A methionine on a helix, flanked by other greasy side chains, marked the middle of the site. It belonged to our target, a MerR family transcriptional regulator from Gammaproteobacteria, and the binder was a 66-residue minibinder.

The target sequence, possibly just one domain of the protein: MLIGRVAELTGATRKAIRHYESIGLIPEPERSGTYRIYNELDVSVIAMIRQAQVLGFTLKELKEIVSIKIKKKNYQLILLVH

The starting design: HMTLKELKEYRRALEPHLKSAEDIVEGLKDDDSGKAKQAKDFFRNAADLVRGRIEEVQAAEKVAAQ

A model of the two together, with the target as the first chain:
């Protein structure tokens, strides 16, 4: 589905969804040409991010959790290669 | 500063979202696709975040009730 439908389903704005991608809170979506393509799992993730913000969680708090896990995973990969 | 009533209302608003995240992880337990693995990781982390907040609010409820 395209970003407009995702925005309707999740309550997030199109700008917010693009922002989540740009800060690494969600992975880059699949593409068909220039269009971002989202599946039901992407919708569930974006909906949870939006609901967490409604409940008073900041994007900084959400990003720190994702960043910590990504950093640990990348560090472990670097050690294995080295 | 939150009152005891406000703390209880906030905790009760958080609880369904914890359950929803846990149910999504459980519903994906047999899906080993890359997308499903990424989603399970996200919802596990989200559940941990929400659970931590619920525990903080519960501790504040105990203090406010004294």
């Amino acid at each position: 589905m395209l970003i407009g439908r995702v925005a309707e389903l999740t309550g997030a704005t199109r700008k917010a969804i693009r922002h989540y991608e740009s800060i690494g809170l969600i992975p880059e979506p699949e593409r068909s040409g220039t269009y971002r393509i989202y599946n039901e799992l992407d919708v569930s993730v974006i909906a949870m991010i939006r609901q967490a913000q409604v409940l008073g969680f900041t994007l900084k708090e959400l990003k720190e959790i994702v960043s910590i896990k990504i950093k640990k995973k990348n560090y472990q990969l670097i050690l294995l290669v080295h | 500063h939150m009152t005891l009533k406000e703390l209880k209302e906030y905790r009760r608003a958080l609880e369904p979202h914890l359950k929803s995240a846990e149910d999504i992880v459980e519903g994906l337990k047999d899906d080993d696709s890359g997308k499903a693995k990424q989603a399970k990781d996200f919802f596990r982390n989200a559940a941990d975040l929400v659970r931590g907040r619920i525990e903080e609010v519960q501790a504040a409820e105990k203090v406010a009730a004294q």

Every structure and outcome here was computed, with modelled interfaces deciding the ranking and nothing measured at the bench.

That methionine was the target's M48. At the start, the binder's second helix met it with F42, F43 and A46, while the first helix brought Y10, L14 and H17 up to the target's L55. Each variant was built on the best design so far, which I'll call the template, and compared with it. Changes always refer to the binder.

We began with N45Y, which ranked far lower than the starting design. The asparagine, on the second helix, had rested against the target's I65. With tyrosine there, the binder had no reliable placement, so we could only infer that a large ring was hard to accommodate.

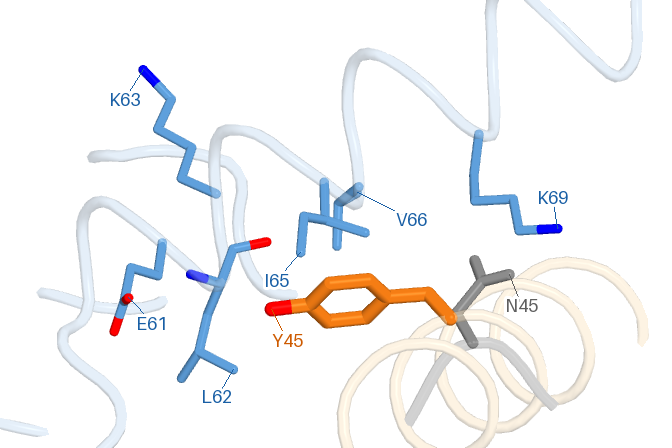
N45Y, with the old side chain in gray, the new one in orange, and target residues including I65, V66 and K69 in blue. Throughout, dashed lines are the polar contacts of just the one model drawn; only those that persist from model to model count as bonds in the text.

N45V was predicted to impair binding. Valine might have seemed a natural partner for the target's I65, but the modelled complex became uncertain. It branches close to the backbone and lacks asparagine's polar amide, and either could have mattered.

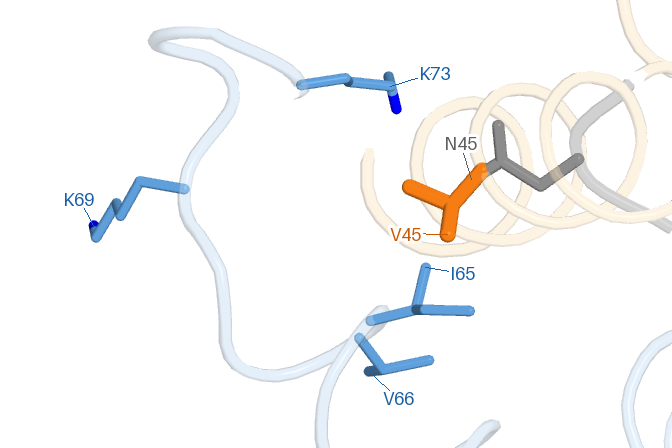
N45V beside the target's I65, V66, K69 and K73.

With N45L, the ranking fell a long way. Leucine suits helices and is close to asparagine in size, yet it too left the binding mode unresolved. Apparently, having the target's I65 next door did not make this a place for a larger hydrophobic group.

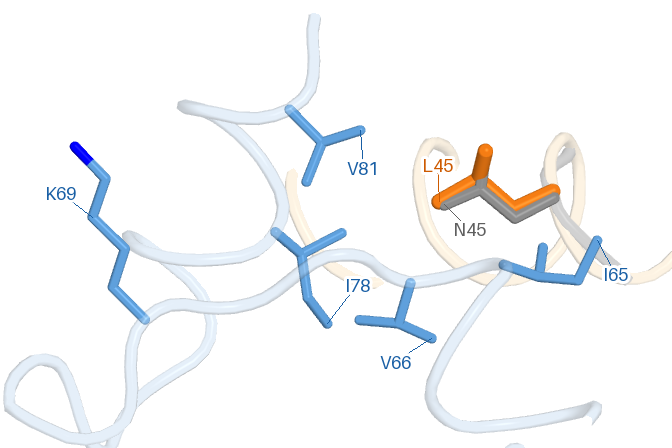
N45L with the target's I65, V66, K69, I78 and V81.

On the first helix, Y10N ranked far lower. The tyrosine had made a hydrogen bond to the backbone of the target's L55. Asparagine can also donate such a bond, but its reach is much shorter, which may be why no dependable complex emerged.

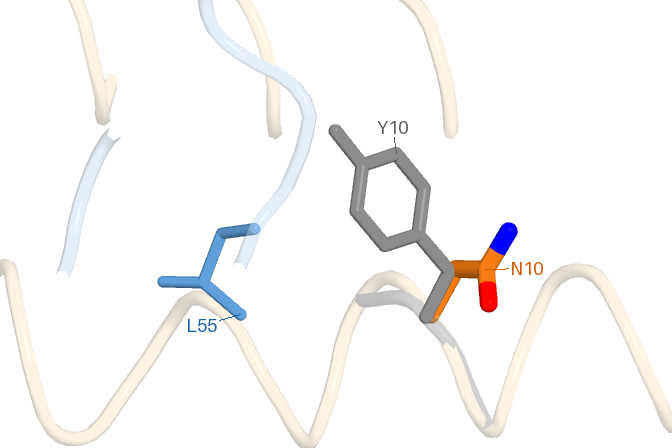
Y10N near the target's L55, with the variant laid onto the earlier design's pose.

F42K+V50F was predicted to impair binding severely. Both positions lay on the second helix, where F42 had nestled among the target's V45, M48 and I49, and V50 had touched its F57. The variant could not be placed with confidence. A charge among hydrophobic neighbours was a plausible cause, but the two changes could not be separated here.

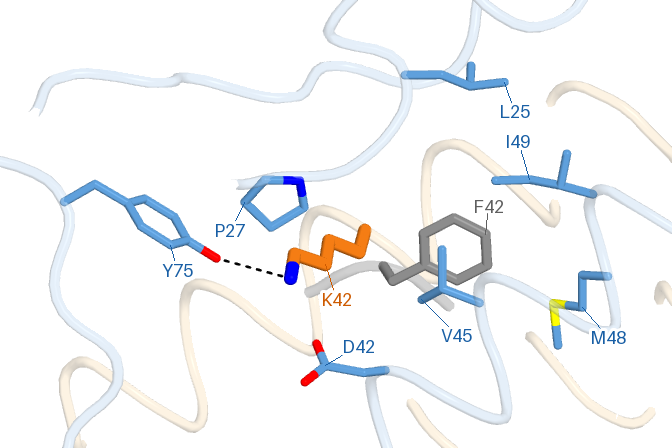
F42K with nearby target residues, including V45, M48 and I49.

A36Q also dropped far below the template. This alanine on the second helix had only grazed the target's L41, and yet glutamine left the whole arrangement in doubt. So faint a contact did not explain the loss.

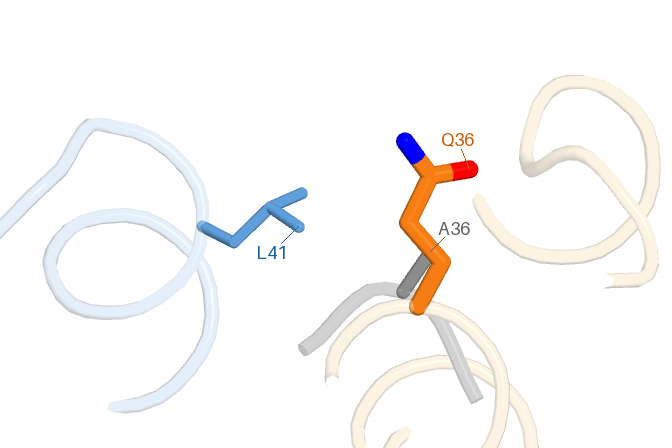
A36Q beside the target's L41, with the variant superimposed on the earlier design's pose.

For L49F, predicted binding was much poorer. The leucine, further along the second helix, had fitted against the target's F57 and I65. Phenylalanine kept the hydrophobic character but gave no trustworthy pose, suggesting that a broad, rigid ring was the wrong shape for that space.

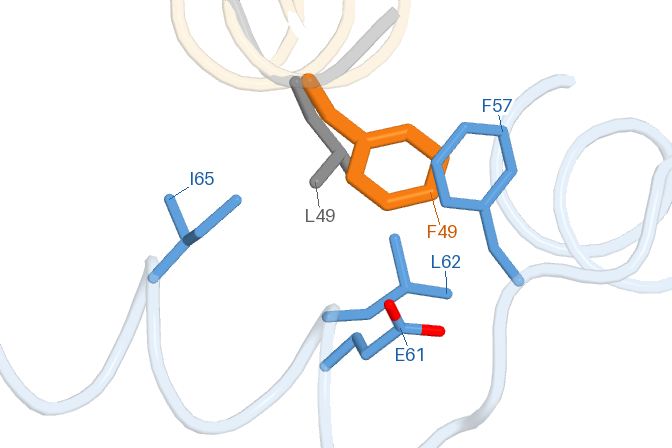
L49F laid onto the earlier design's pose, with the target's F57, E61, L62 and I65.

The reverse exchange at another position, F42L, ranked far lower too. The complex was again poorly defined. Leucine probably could not cover the target's V45, M48 and I49 as the phenyl ring had, so being hydrophobic did not seem to be enough.

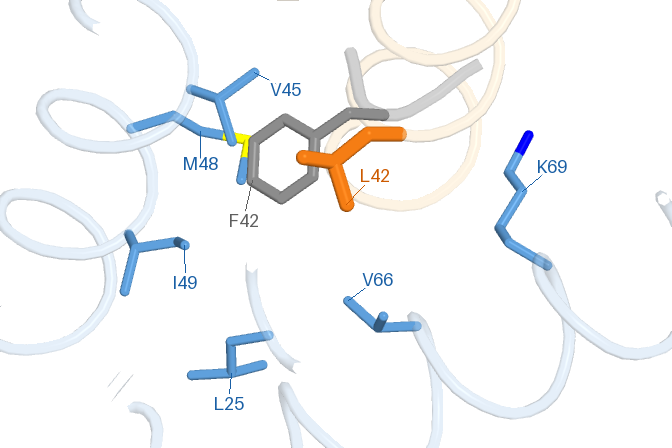
F42L among target residues including V45, M48 and I49.

H17F was predicted to improve binding. On the first helix, histidine had touched the target's Q51 and L55. Phenylalanine kept those neighbours and reached M48 and A52 as well, and a nonpolar ring plausibly suited this largely hydrophobic stretch of helix better. Elsewhere, the binder's K35 formed a salt bridge with the target's E30, while its A46 lost contact with M48. This variant became the template.

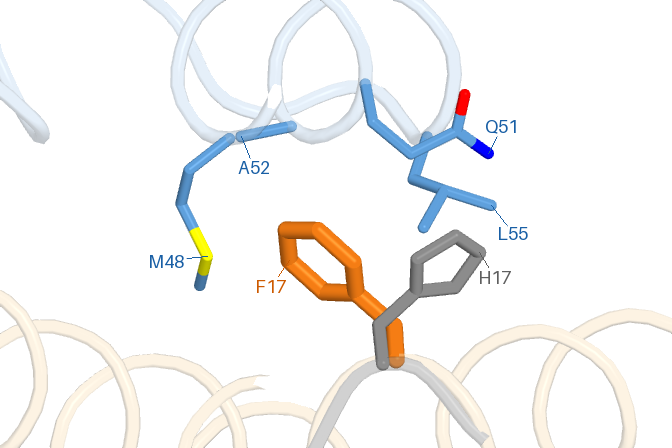
H17F against the target's M48, Q51, A52 and L55.

F42H ranked far below that new template, in which F42 had been surrounded by the target's V45, M48, I49, I65 and V66. Histidine retained a ring, but a smaller and more polar one, and the binder no longer settled convincingly. As with leucine, the likely problem was a poorer match to this greasy hollow.

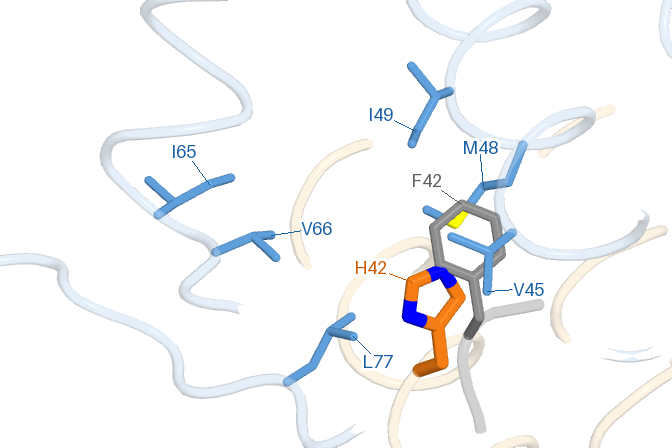
F42H with target residues including V45, M48, I49, I65 and V66.

K35Q+N45G ranked higher. On the second helix, position 35 gave up its salt bridge to the target's E30, and the glutamine instead made a hydrogen bond to the target's N39 and leaned against its L41. The binder's N45 had by then been touching the target's I65 and hydrogen bonding to its backbone, whereas glycine only brushed I65 and K69. The binder's F42 also lost touch with I65.

Glycine usually costs a helix some stability, but its small size may have helped where tyrosine, valine and leucine had fared poorly. Neither change was tried alone, so the credit belonged to the pair, and both were carried forward.

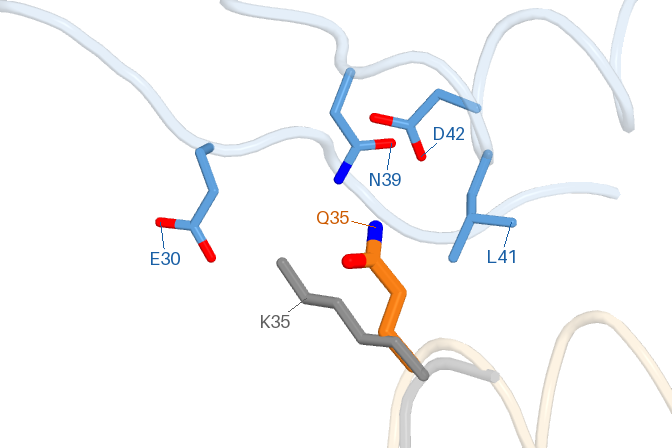
K35Q with the target's E30, N39, L41 and D42.

F17Y+L49F brought a steep fall in rank. The binder's F17 had covered the target's M48, Q51, A52 and L55, and its L49 had met F57, E61 and I65. The variant offered no credible arrangement to inspect. Since L49F had already done badly alone, we could not tell whether the extra hydroxyl at position 17 did any harm.

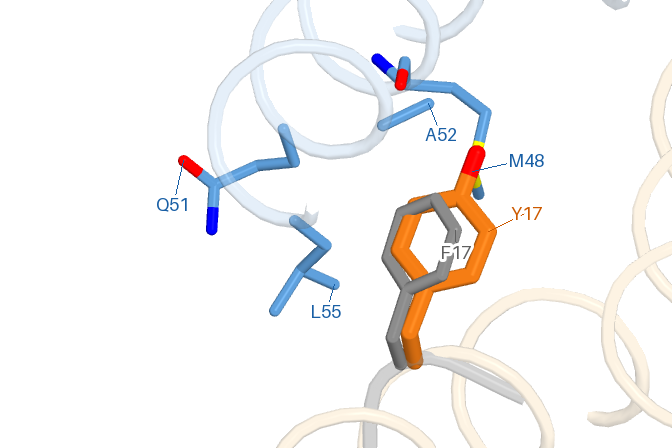
F17Y overlaid on the earlier design's pose, with the target's M48, Q51, A52 and L55.

V50F by itself left the ranking about where it was. Valine had touched the target's F57, and the ring extended to M48 and A52 too, while the binder's Y10 gained packing against L55. But the binder's F17 lost M48 and A52, so one ring seemed simply to take over from another. That pointed toward F42K as the trouble in the earlier pair, although the template had changed since then. Valine stayed.

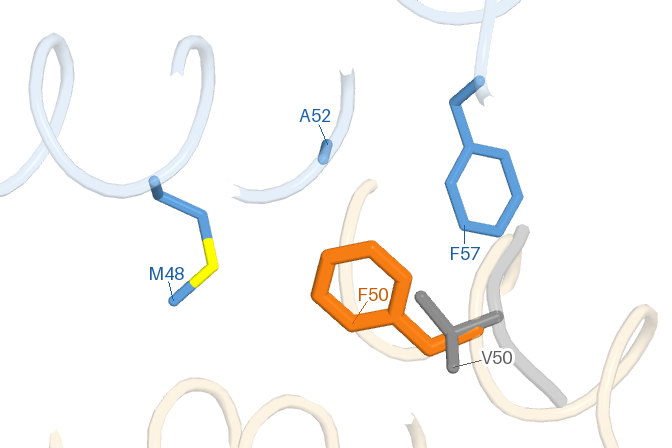
V50F next to the target's M48, A52 and F57.

F17I+F42M was predicted to weaken binding greatly. It removed the ring lying along the target's M48, Q51, A52 and L55, together with the ring set against V45, M48 and I49. Both replacements were hydrophobic, yet the binder's position became uncertain. Losing flat aromatic surface was a reasonable explanation, though the blame could not be divided.

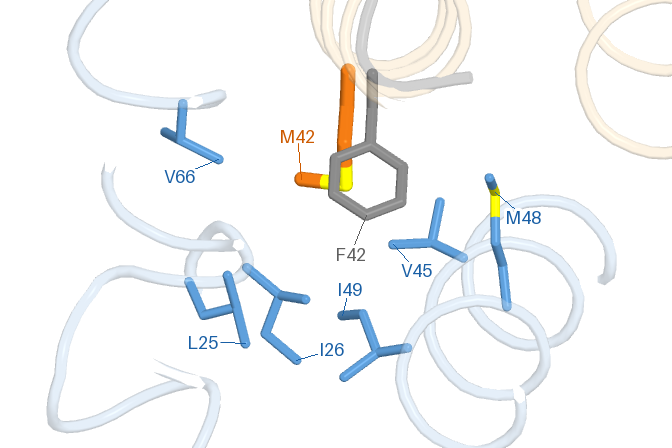
F42M among target residues including V45, M48, I49 and V66.

Q38W moved the design up the ranking. The glutamine, on the second helix, had made no lasting contact with the target. Tryptophan reached the target's loop residues I26 and P27, along with V45 and K69. Its broad indole ring suits proline and aliphatic side chains, and it probably helped by covering surface that had gone unused. W38 joined the template.

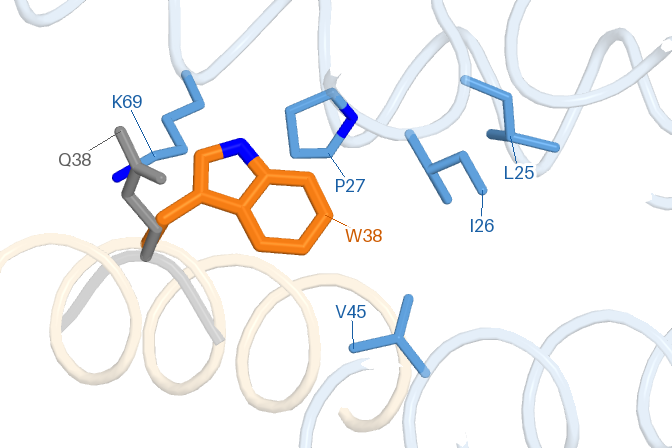
Q38W with the target's L25, I26, P27, V45 and K69.

Predicted binding improved with A46L. In the middle of the second helix, alanine had made only glancing contact with the target's I65, while leucine spanned M48 and I65, apparently filling a hydrophobic gap. The surroundings shifted as well. The binder's S20 and I24 came against M48, its F42 left M48, and its F43 left the target's S44. We kept the leucine.

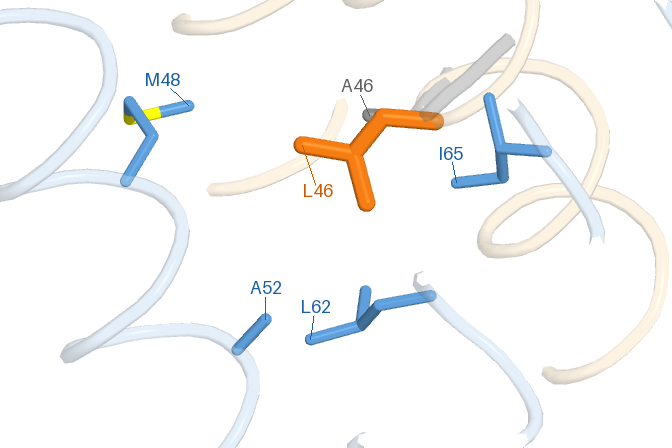
A46L amid the target's M48, A52, L62 and I65.

I24F made no appreciable difference to the ranking. On the first helix, isoleucine had already reached the target's M48. The ring kept that contact and added S44, which the binder's F43 also regained. A small polar serine presumably offered little to a phenyl ring, and the template kept its isoleucine.

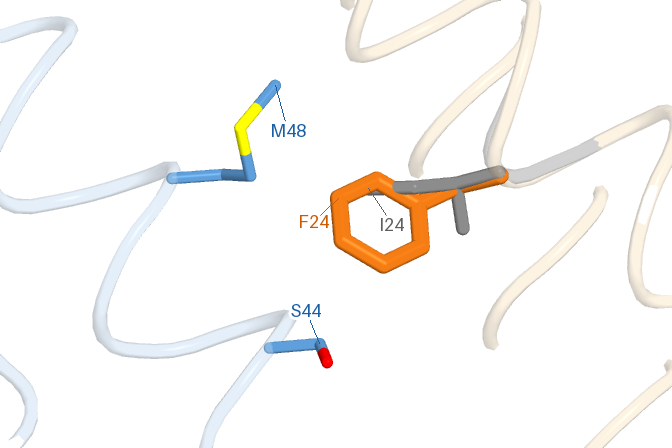
I24F beside the target's S44 and M48.

The best design overall was therefore H17F+K35Q+Q38W+N45G+A46L. It ranked far higher than the start, and its interface was predicted with confidence.

Its sequence: HMTLKELKEYRRALEPFLKSAEDIVEGLKDDDSGQAKWAKDFFRGLADLVRGRIEEVQAAEKVAAQ

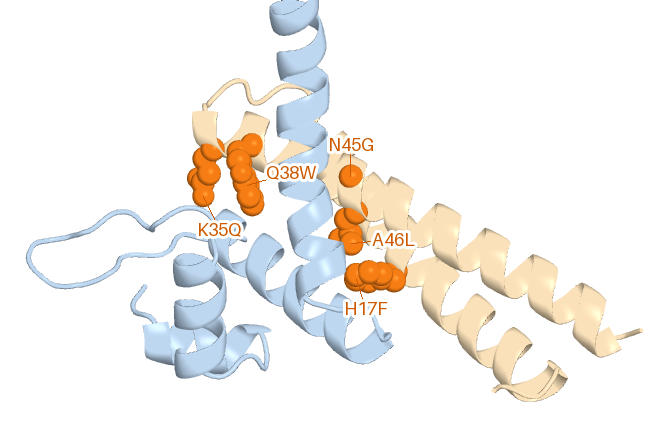
The whole final complex, with the target in pale blue, the binder in pale orange, and side chains that differ from the start as orange spheres.

So what did this target want from a binder? The predictions favored a closely fitted hydrophobic face around the target's M48, which ended up enclosed by the binder's F17, S20, I24, F43 and L46. Phenylalanine was preferred to histidine at binder position 17, and leucine to alanine at 46. The binder's F42, finally resting against the target's V45, I49 and I65, appeared especially demanding, since every variant that replaced it ranked far lower. Tryptophan at 38 extended this face to the target's I26 and P27.

At one end of the site, the predictions favored the long reach of the binder's Y10 toward the backbone of the target's L55, and leucine at 49 beside the target's F57 and I65. The binder's R53 kept its salt bridge to the target's E61, although it was never varied. At the other end, the binder's Q35 made hydrogen bonds to the target's N39 and D42, and it was favored as a pair with glycine at 45.

The predictions argued against tyrosine, valine or leucine at binder position 45, phenylalanine at 49, asparagine at 10 and glutamine at 36. Rings at 24 and 50 brought no clear gain. Added bulk was favored where it appeared to cover unused hydrophobic surface or fill a gap, and offered little where it only displaced a neighbour.